# Tuning a minibinder against a 4'-phosphopantetheinyl transferase

The starting design is a helical minibinder of 73 residues that rests two helices and neighboring loops against its target, a 4'-phosphopantetheinyl transferase domain-containing protein from Flavobacteriales. Every structure and effect here is predicted; nothing is measured.

Target sequence: MSTMKHHKTIGLAVRQVNLDEVGSEAIVKIVSHHYPRRDLHHLSSGKIAELYAVIQCVSDLLREDNWHLHHTQSGAPLLFENGHRSVLSISISHTIDKIEEGGIAYAAVILSREVKKIGVDIVLKADLRIKRVAHRVMRDQEIETGRLAEVWACKEAMYKALGPLLDFKKDLTVDFDSENEDLAQGSGYNWKIYREEKIVVALGPF

Starting binder: MIEFDVNNQDDVDRVLDIVREEFSDEDMSDDVLLAFLEVKSVSDSPVRGSKSFRSAFQVLVDEAQEILERRAE

Predicted complex (target, then binder):
Amino acid sequence: MSTMKHHKTIGLAVRQVNLDEVGSEAIVKIVSHHYPRRDLHHLSSGKIAELYAVIQCVSDLLREDNWHLHHTQSGAPLLFENGHRSVLSISISHTIDKIEEGGIAYAAVILSREVKKIGVDIVLKADLRIKRVAHRVMRDQEIETGRLAEVWACKEAMYKALGPLLDFKKDLTVDFDSENEDLAQGSGYNWKIYREEKIVVALGPF
Amino acid sequence: MIEFDVNNQDDVDRVLDIVREEFSDEDMSDDVLLAFLEVKSVSDSPVRGSKSFRSAFQVLVDEAQEILERRAE
Repeated sequence: MSTMKHHKTIGLAVRQVNLDEVGSEAIVKIVSHHYPRRDLHHLSSGKIAELYAVIQCVSDLLREDNWHLHHTQSGAPLLFENGHRSVLSISISHTIDKIEEGGIAYAAVILSREVKKIGVDIVLKADLRIKRVAHRVMRDQEIETGRLAEVWACKEAMYKALGPLLDFKKDLTVDFDSENEDLAQGSGYNWKIYREEKIVVALGPF
Repeated sequence: MIEFDVNNQDDVDRVLDIVREEFSDEDMSDDVLLAFLEVKSVSDSPVRGSKSFRSAFQVLVDEAQEILERRAE
């Protein structure tokens, strides 16, 4: 009897929010409901937009609205469903693309029932800041791919999933699959790359 | 001096906002920029308690305190 079935799923949601949408009392009320322990009056409109984008991602994945997010002392997100600690593992990432008179907040959220240590990262394709610091955190082979935003996103996703003792340059290596550009290998696992017009998302492990 | 608690997500987010609002990318040193990118990417994750993260956060706190002191004068 050696037949075994494994169904490992990591659900991904990606959302964006225009910063000029978050000036309303209704949006602040929604954010307060899902982040009841955050002190919103000290947060920028950009941060509120990011939190709202996260809320939309979680709503897509759960299909219900009786949930809350907190953080552990070490910073890990904690999902509560119907007043109870969820059995789902969660990873959250968000960023802002500032545009002249406003901006767009992006969020990516992953959930898994089966995989306990998961990581996601969302990065702007045009983030030139990554190039400035690439030699500090990437090996020459990774830089030579020309896919710096994807290398960075993969390393961040790996770091979130695998823990704080890993060195970005030496331990969190990224090797893109030669036949499937949406896949990378690193740290003994597979990682998926999702792309939209302005953003890339890395998630795993698979 | 204003204190920022690495274990308080609101404080982490406020430090990021202060630094982001004050500097264009070209005005940040590479050390500040790397700290900013690291803290921004992983602040909402279990690695926030790590020595690496705390060191990056302290770089940003020092910068934010200098910014706030300049704004107060």

Acidic residues on binder helix 1 meet the target's R38 and K47. Helix 2 runs from the target's R129, R132 and R136 toward W152, E156 and Y159, and the following loop lies along target residues S74 to A76. Each round alters the incumbent, the best binder so far.

## Round 1

What follows from D to W at position 30, L to R at 37 and P to Q at 46? Predicted binding is far weaker, and no reliable pose emerges. D30 loses the charge that pairs with target R132, while arginine replaces a leucine lying against target R129 and W152. Both plausibly suit this basic patch poorly, though neither is tested alone.

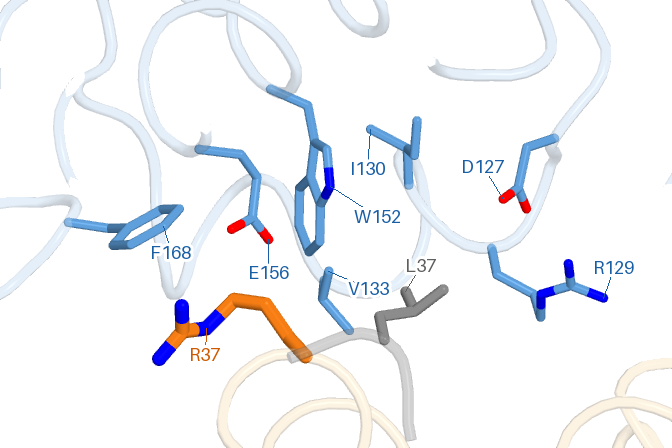
L to R at position 37, with the old side chain gray, the new one orange and target residues, including R129 and W152, blue. Throughout, dashed lines are the polar contacts of just the one model drawn; the text counts only contacts that most of the models share.

## Round 2

How about S to T at position 45 and R to Y at 48? The pair is predicted to destabilize the complex greatly. The original residues form backbone hydrogen bonds with target G75 and S74. Branched or aromatic replacements might disturb that pairing, but the variant's placement is too uncertain to tell.

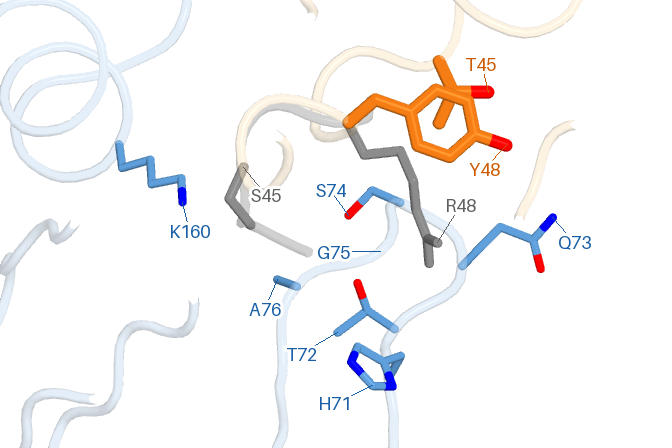
S to T at position 45 and R to Y at 48, near target S74 and G75.

## Round 3

What do Q to I at position 9 and P to S at 46 do? They are expected to enhance affinity, and this design becomes the incumbent. I9 keeps glutamine's contacts with target R38 and H71, perhaps offering a better nonpolar surface. S46 only grazes target A76, where proline sits snugly, so its contacts show no obvious gain.

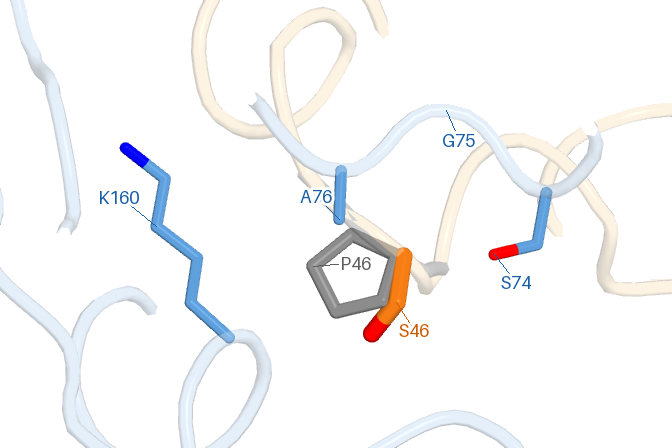
P to S at position 46, near target A76 and K160.

## Round 4

Where do D to S at position 25, L to F at 33 and S to M at 46 lead? To much weaker predicted binding. Position 25 gives up a salt bridge to target R129 and a backbone hydrogen bond to R132. F33 lacks leucine's contact with target R132, and M46 makes only glancing contacts. A looser hold on these arginines is a likely cause.

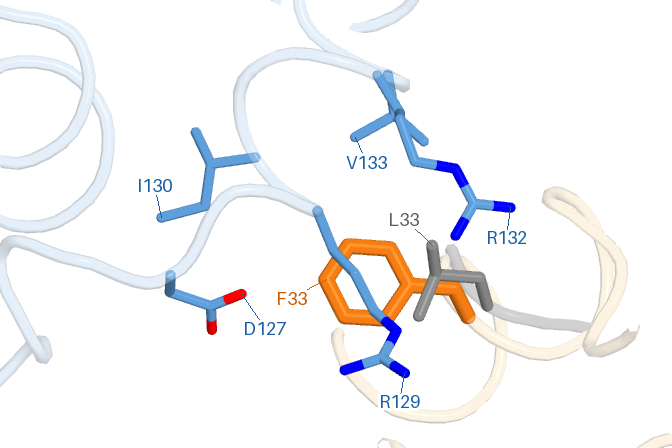
L to F at position 33, near target R129, R132 and V133.

## Round 5

How does the binder fare with S to N at position 41, S to K at 46 and R to E at 71? These substitutions are expected to reduce affinity. N41 preserves serine's contacts, and position 71 has no lasting ones. K46 hydrogen-bonds to the backbone of target A161 but approaches target K117, where repulsion may outweigh that gain.

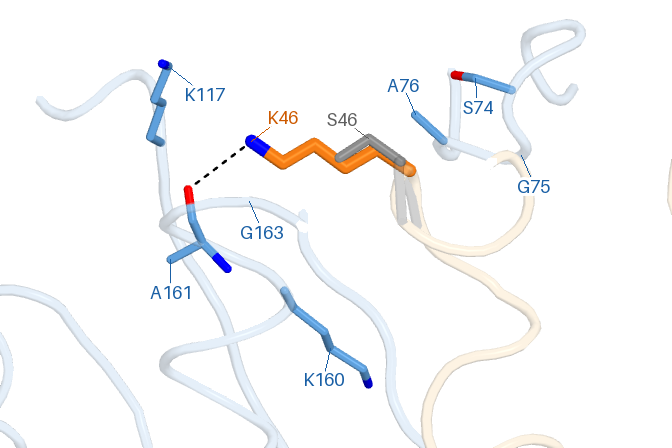
S to K at position 46, near target K117 and A161.

## Round 6

What if S to N at position 41 comes with E to R at 26? Predicted binding is weaker. N41 still hydrogen-bonds to target E156, but position 26 no longer brushes target R132, and binder D25 loses its salt bridge to target R129. Charge reversal may be responsible, though asparagine, present in both setbacks, remains a suspect.

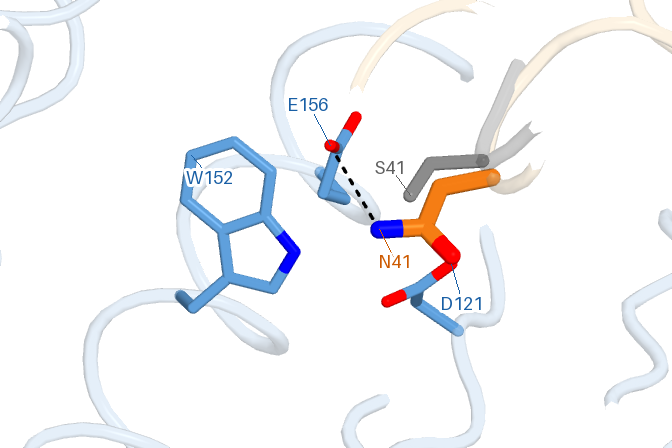
S to N at position 41, near target D121, W152 and E156.

## Round 7

What comes of L to I at position 33 and E to M at 38? They are predicted to stabilize the complex, and both are carried forward. I33 retains contact with target R129, R132 and V133. Where glutamate skims target W152 and E156, M38 settles against target Y159 and F168. A flexible nonpolar chain probably suits those rings better than an acid.

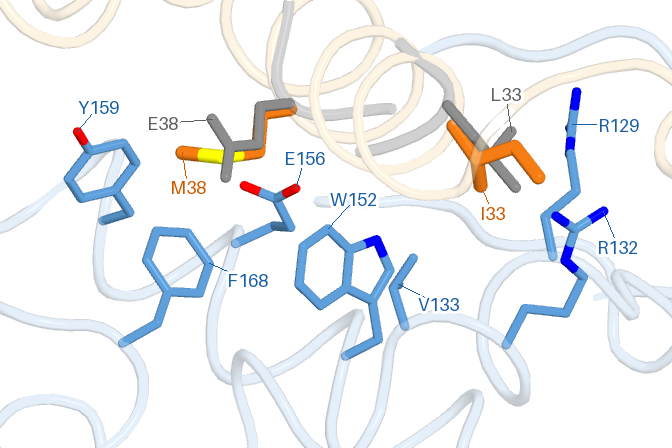
L to I at position 33 and E to M at 38, with target V133, Y159 and F168.

## Round 8

And R to E at position 20, K to R at 40 and V to N at 42? Predicted binding is stronger, making this the incumbent. E20 trades contact with target I96 for a salt bridge to K98. Whereas lysine merely brushes target T95, R40 hydrogen-bonds to it and pairs with target D127, despite nearby R129. N42 keeps valine's contact with target Y159 and takes over binder S41's hydrogen bond to target E156. Any of these polar matches may contribute.

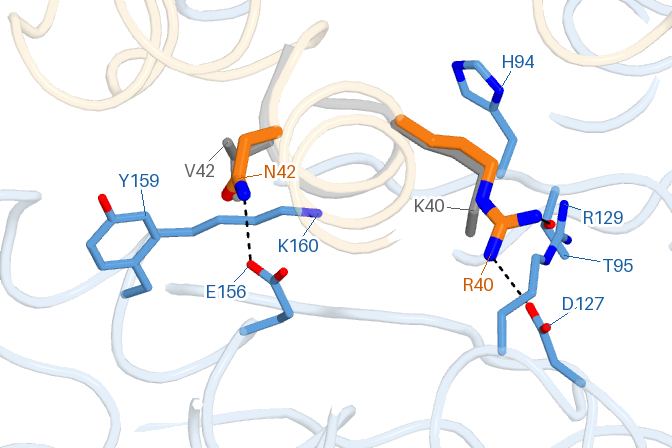
K to R at position 40 and V to N at 42, with target T95, D127 and E156.

## Round 9

What happens with R to S at position 40 and R to Y at 48? They are expected to reduce affinity sharply, and the binder cannot be placed reliably. Serine cannot reproduce the salt bridge to target D127, and tyrosine replaces an arginine resting on target G75. Either could matter.

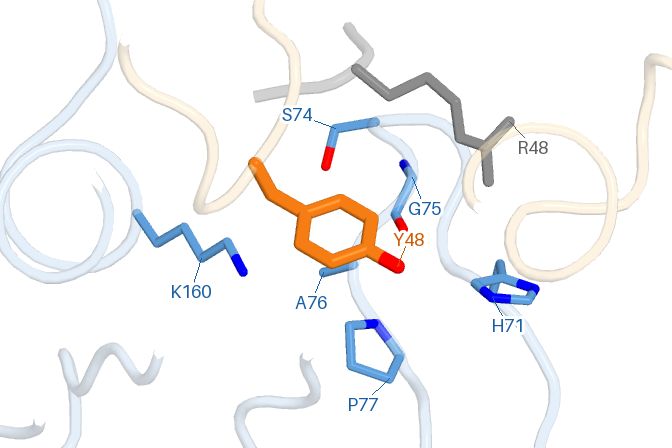
R to Y at position 48, overlaid on the incumbent's pose near target S74 and G75.

## Round 10

How do E to L at position 20, M to R at 38 and R to S at 40 compare? Predicted binding is much weaker. The pose shifts, the salt bridges to target K98 and D127 disappear, and position 38 leaves the target's W152, Y159 and F168. Losing several anchors together probably explains the drop.

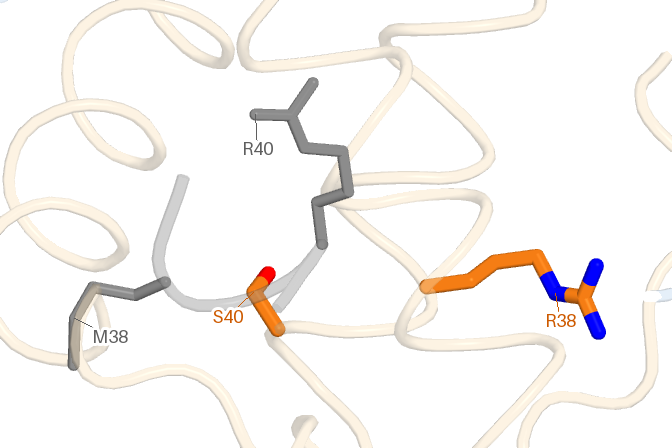
M to R at position 38 and R to S at 40, with the old binder overlaid on the new pose.

## Round 11

What about D to K at position 17 and R to L at 40? These are predicted to destabilize the complex severely, leaving no trustworthy pose. In the incumbent, D17 hydrogen-bonds to target S44 and touches target K47, which might repel a lysine. Leucine cannot supply R40's polar bonds.

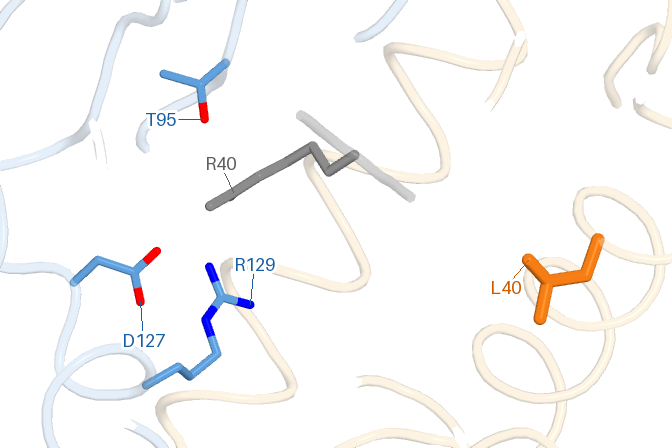
R to L at position 40, overlaid on the incumbent's pose near target T95, D127 and R129.

## Round 12

Which way do E to R at position 20 and R to E at 48 move things? Toward far weaker predicted binding. R20 swaps the salt bridge with target K98 for one with E50, while position 48 moves from target G75 to S74. Binder D10, D17 and M38 also lose packing, suggesting a wider loosening.

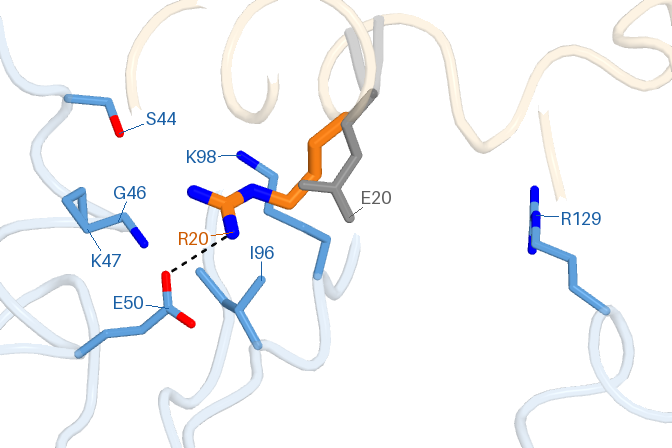
E to R at position 20, near target E50, I96 and K98.

## Round 13

What if R to E at position 48 accompanies L to I at 34 instead? The combination is expected to reduce affinity greatly. I34 keeps leucine's contacts with target V133, R136 and V137, but E48 again moves to target S74, and helix 1 loses contacts. Suspicion falls on the shared glutamate, although it is never isolated.

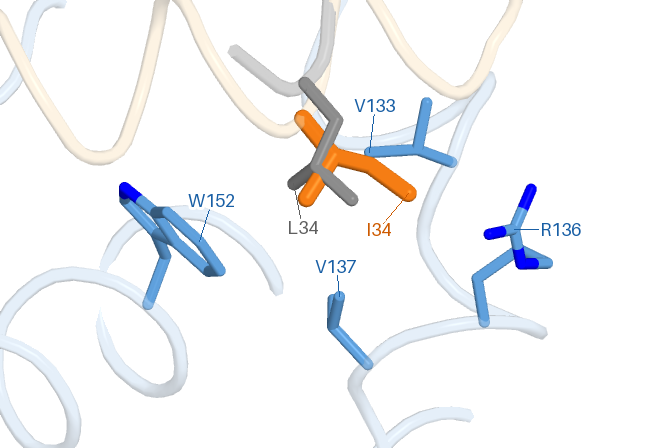
L to I at position 34, near target V133, R136 and V137.

## Round 14

What results from R to Y at position 14 and R to D at 40? Predicted binding is weaker. Y14 loses most of arginine's contact with target H42. D40 abandons target T95 and D127 for a salt bridge with K47, which may partly compensate.

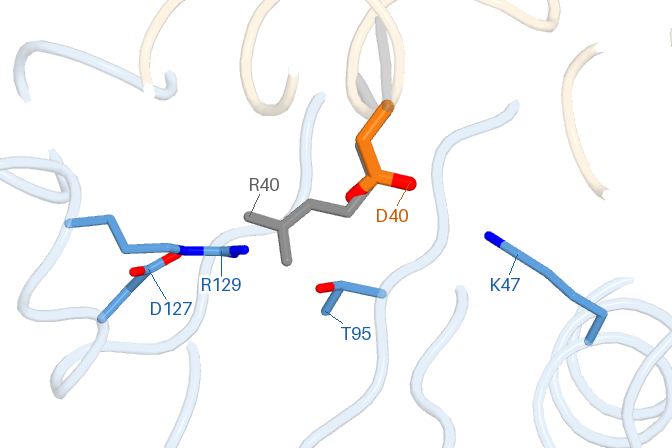
R to D at position 40, near target K47, T95 and D127.

## Round 15

How do N to M at position 7, S to D at 46 and S to A at 50 play out? They are predicted to destabilize the complex. M7 and D46 gain packing against target S74, and A50 stays on target P164. However, binder G49 loses its backbone hydrogen bond to target S74, and binder S45 leaves target K160, possibly costing more than the packing repays.

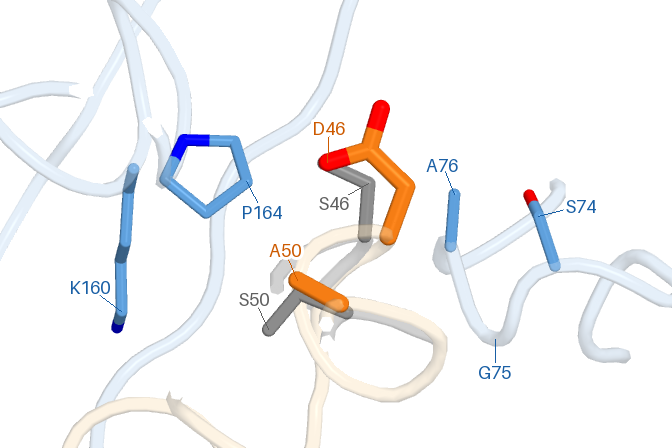
S to D at position 46 and S to A at 50, near target S74, A76 and P164.

## Round 16

What is the effect of R to H at position 14 and N to H at 42? The pair is expected to reduce affinity. Binder H42 keeps the hydrogen bond to target E156 and adds packing, including on F168. Yet H14 loses contact with the target's H42, and binder M38 and V47 come off target Y159 and P164, respectively. The ring at position 42 may crowd its neighbors.

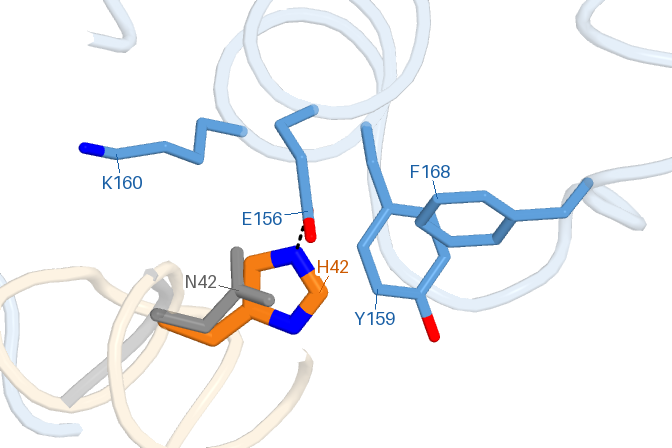
N to H at position 42, near target E156, Y159 and F168.

## What the predictions favor

The best design comes from round 8 and carries I9, E20, I33, M38, R40, N42 and S46. Its modelled interface is confident, and its predicted binding is far stronger than the starting design's.

Final binder: MIEFDVNNIDDVDRVLDIVEEEFSDEDMSDDVILAFLMVRSNSDSSVRGSKSFRSAFQVLVDEAQEILERRAE

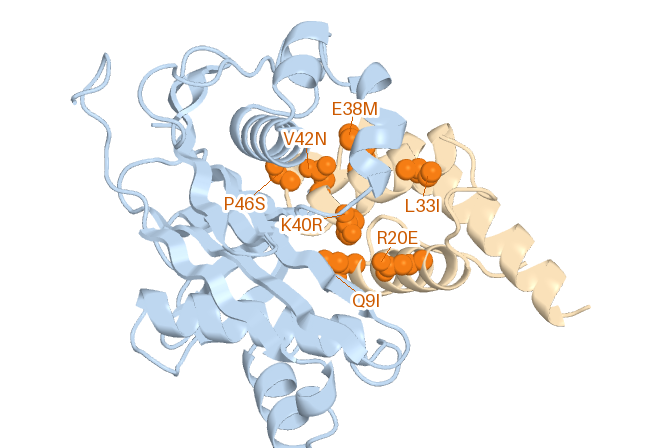
The final complex, with the target pale blue, the binder pale orange and substituted side chains as orange spheres.

Because substitutions come in groups, individual preferences are inferences. The predictions favor a nonpolar face on helix 2: I33, L34 and L37 against the target's R129 to V137 stretch, and M38 among target W152, Y159 and F168. Around it, they favor acids at binder positions 10, 13, 20, 30 and 31, facing target R38, K47, K98, R132 and R136. Arginine suits position 40, reaching target T95 and D127, while compact polar residues suit 41 and 42 beside target E156. In the following loop, the favored design keeps R48 and backbone bonds to target S74 and G75.

The predictions argue against positive charge at binder positions 17, 37 and 38, bulky rings at 30, 33 and 42, and replacing R40 or R48. A new contact counts for little when established ones are lost elsewhere.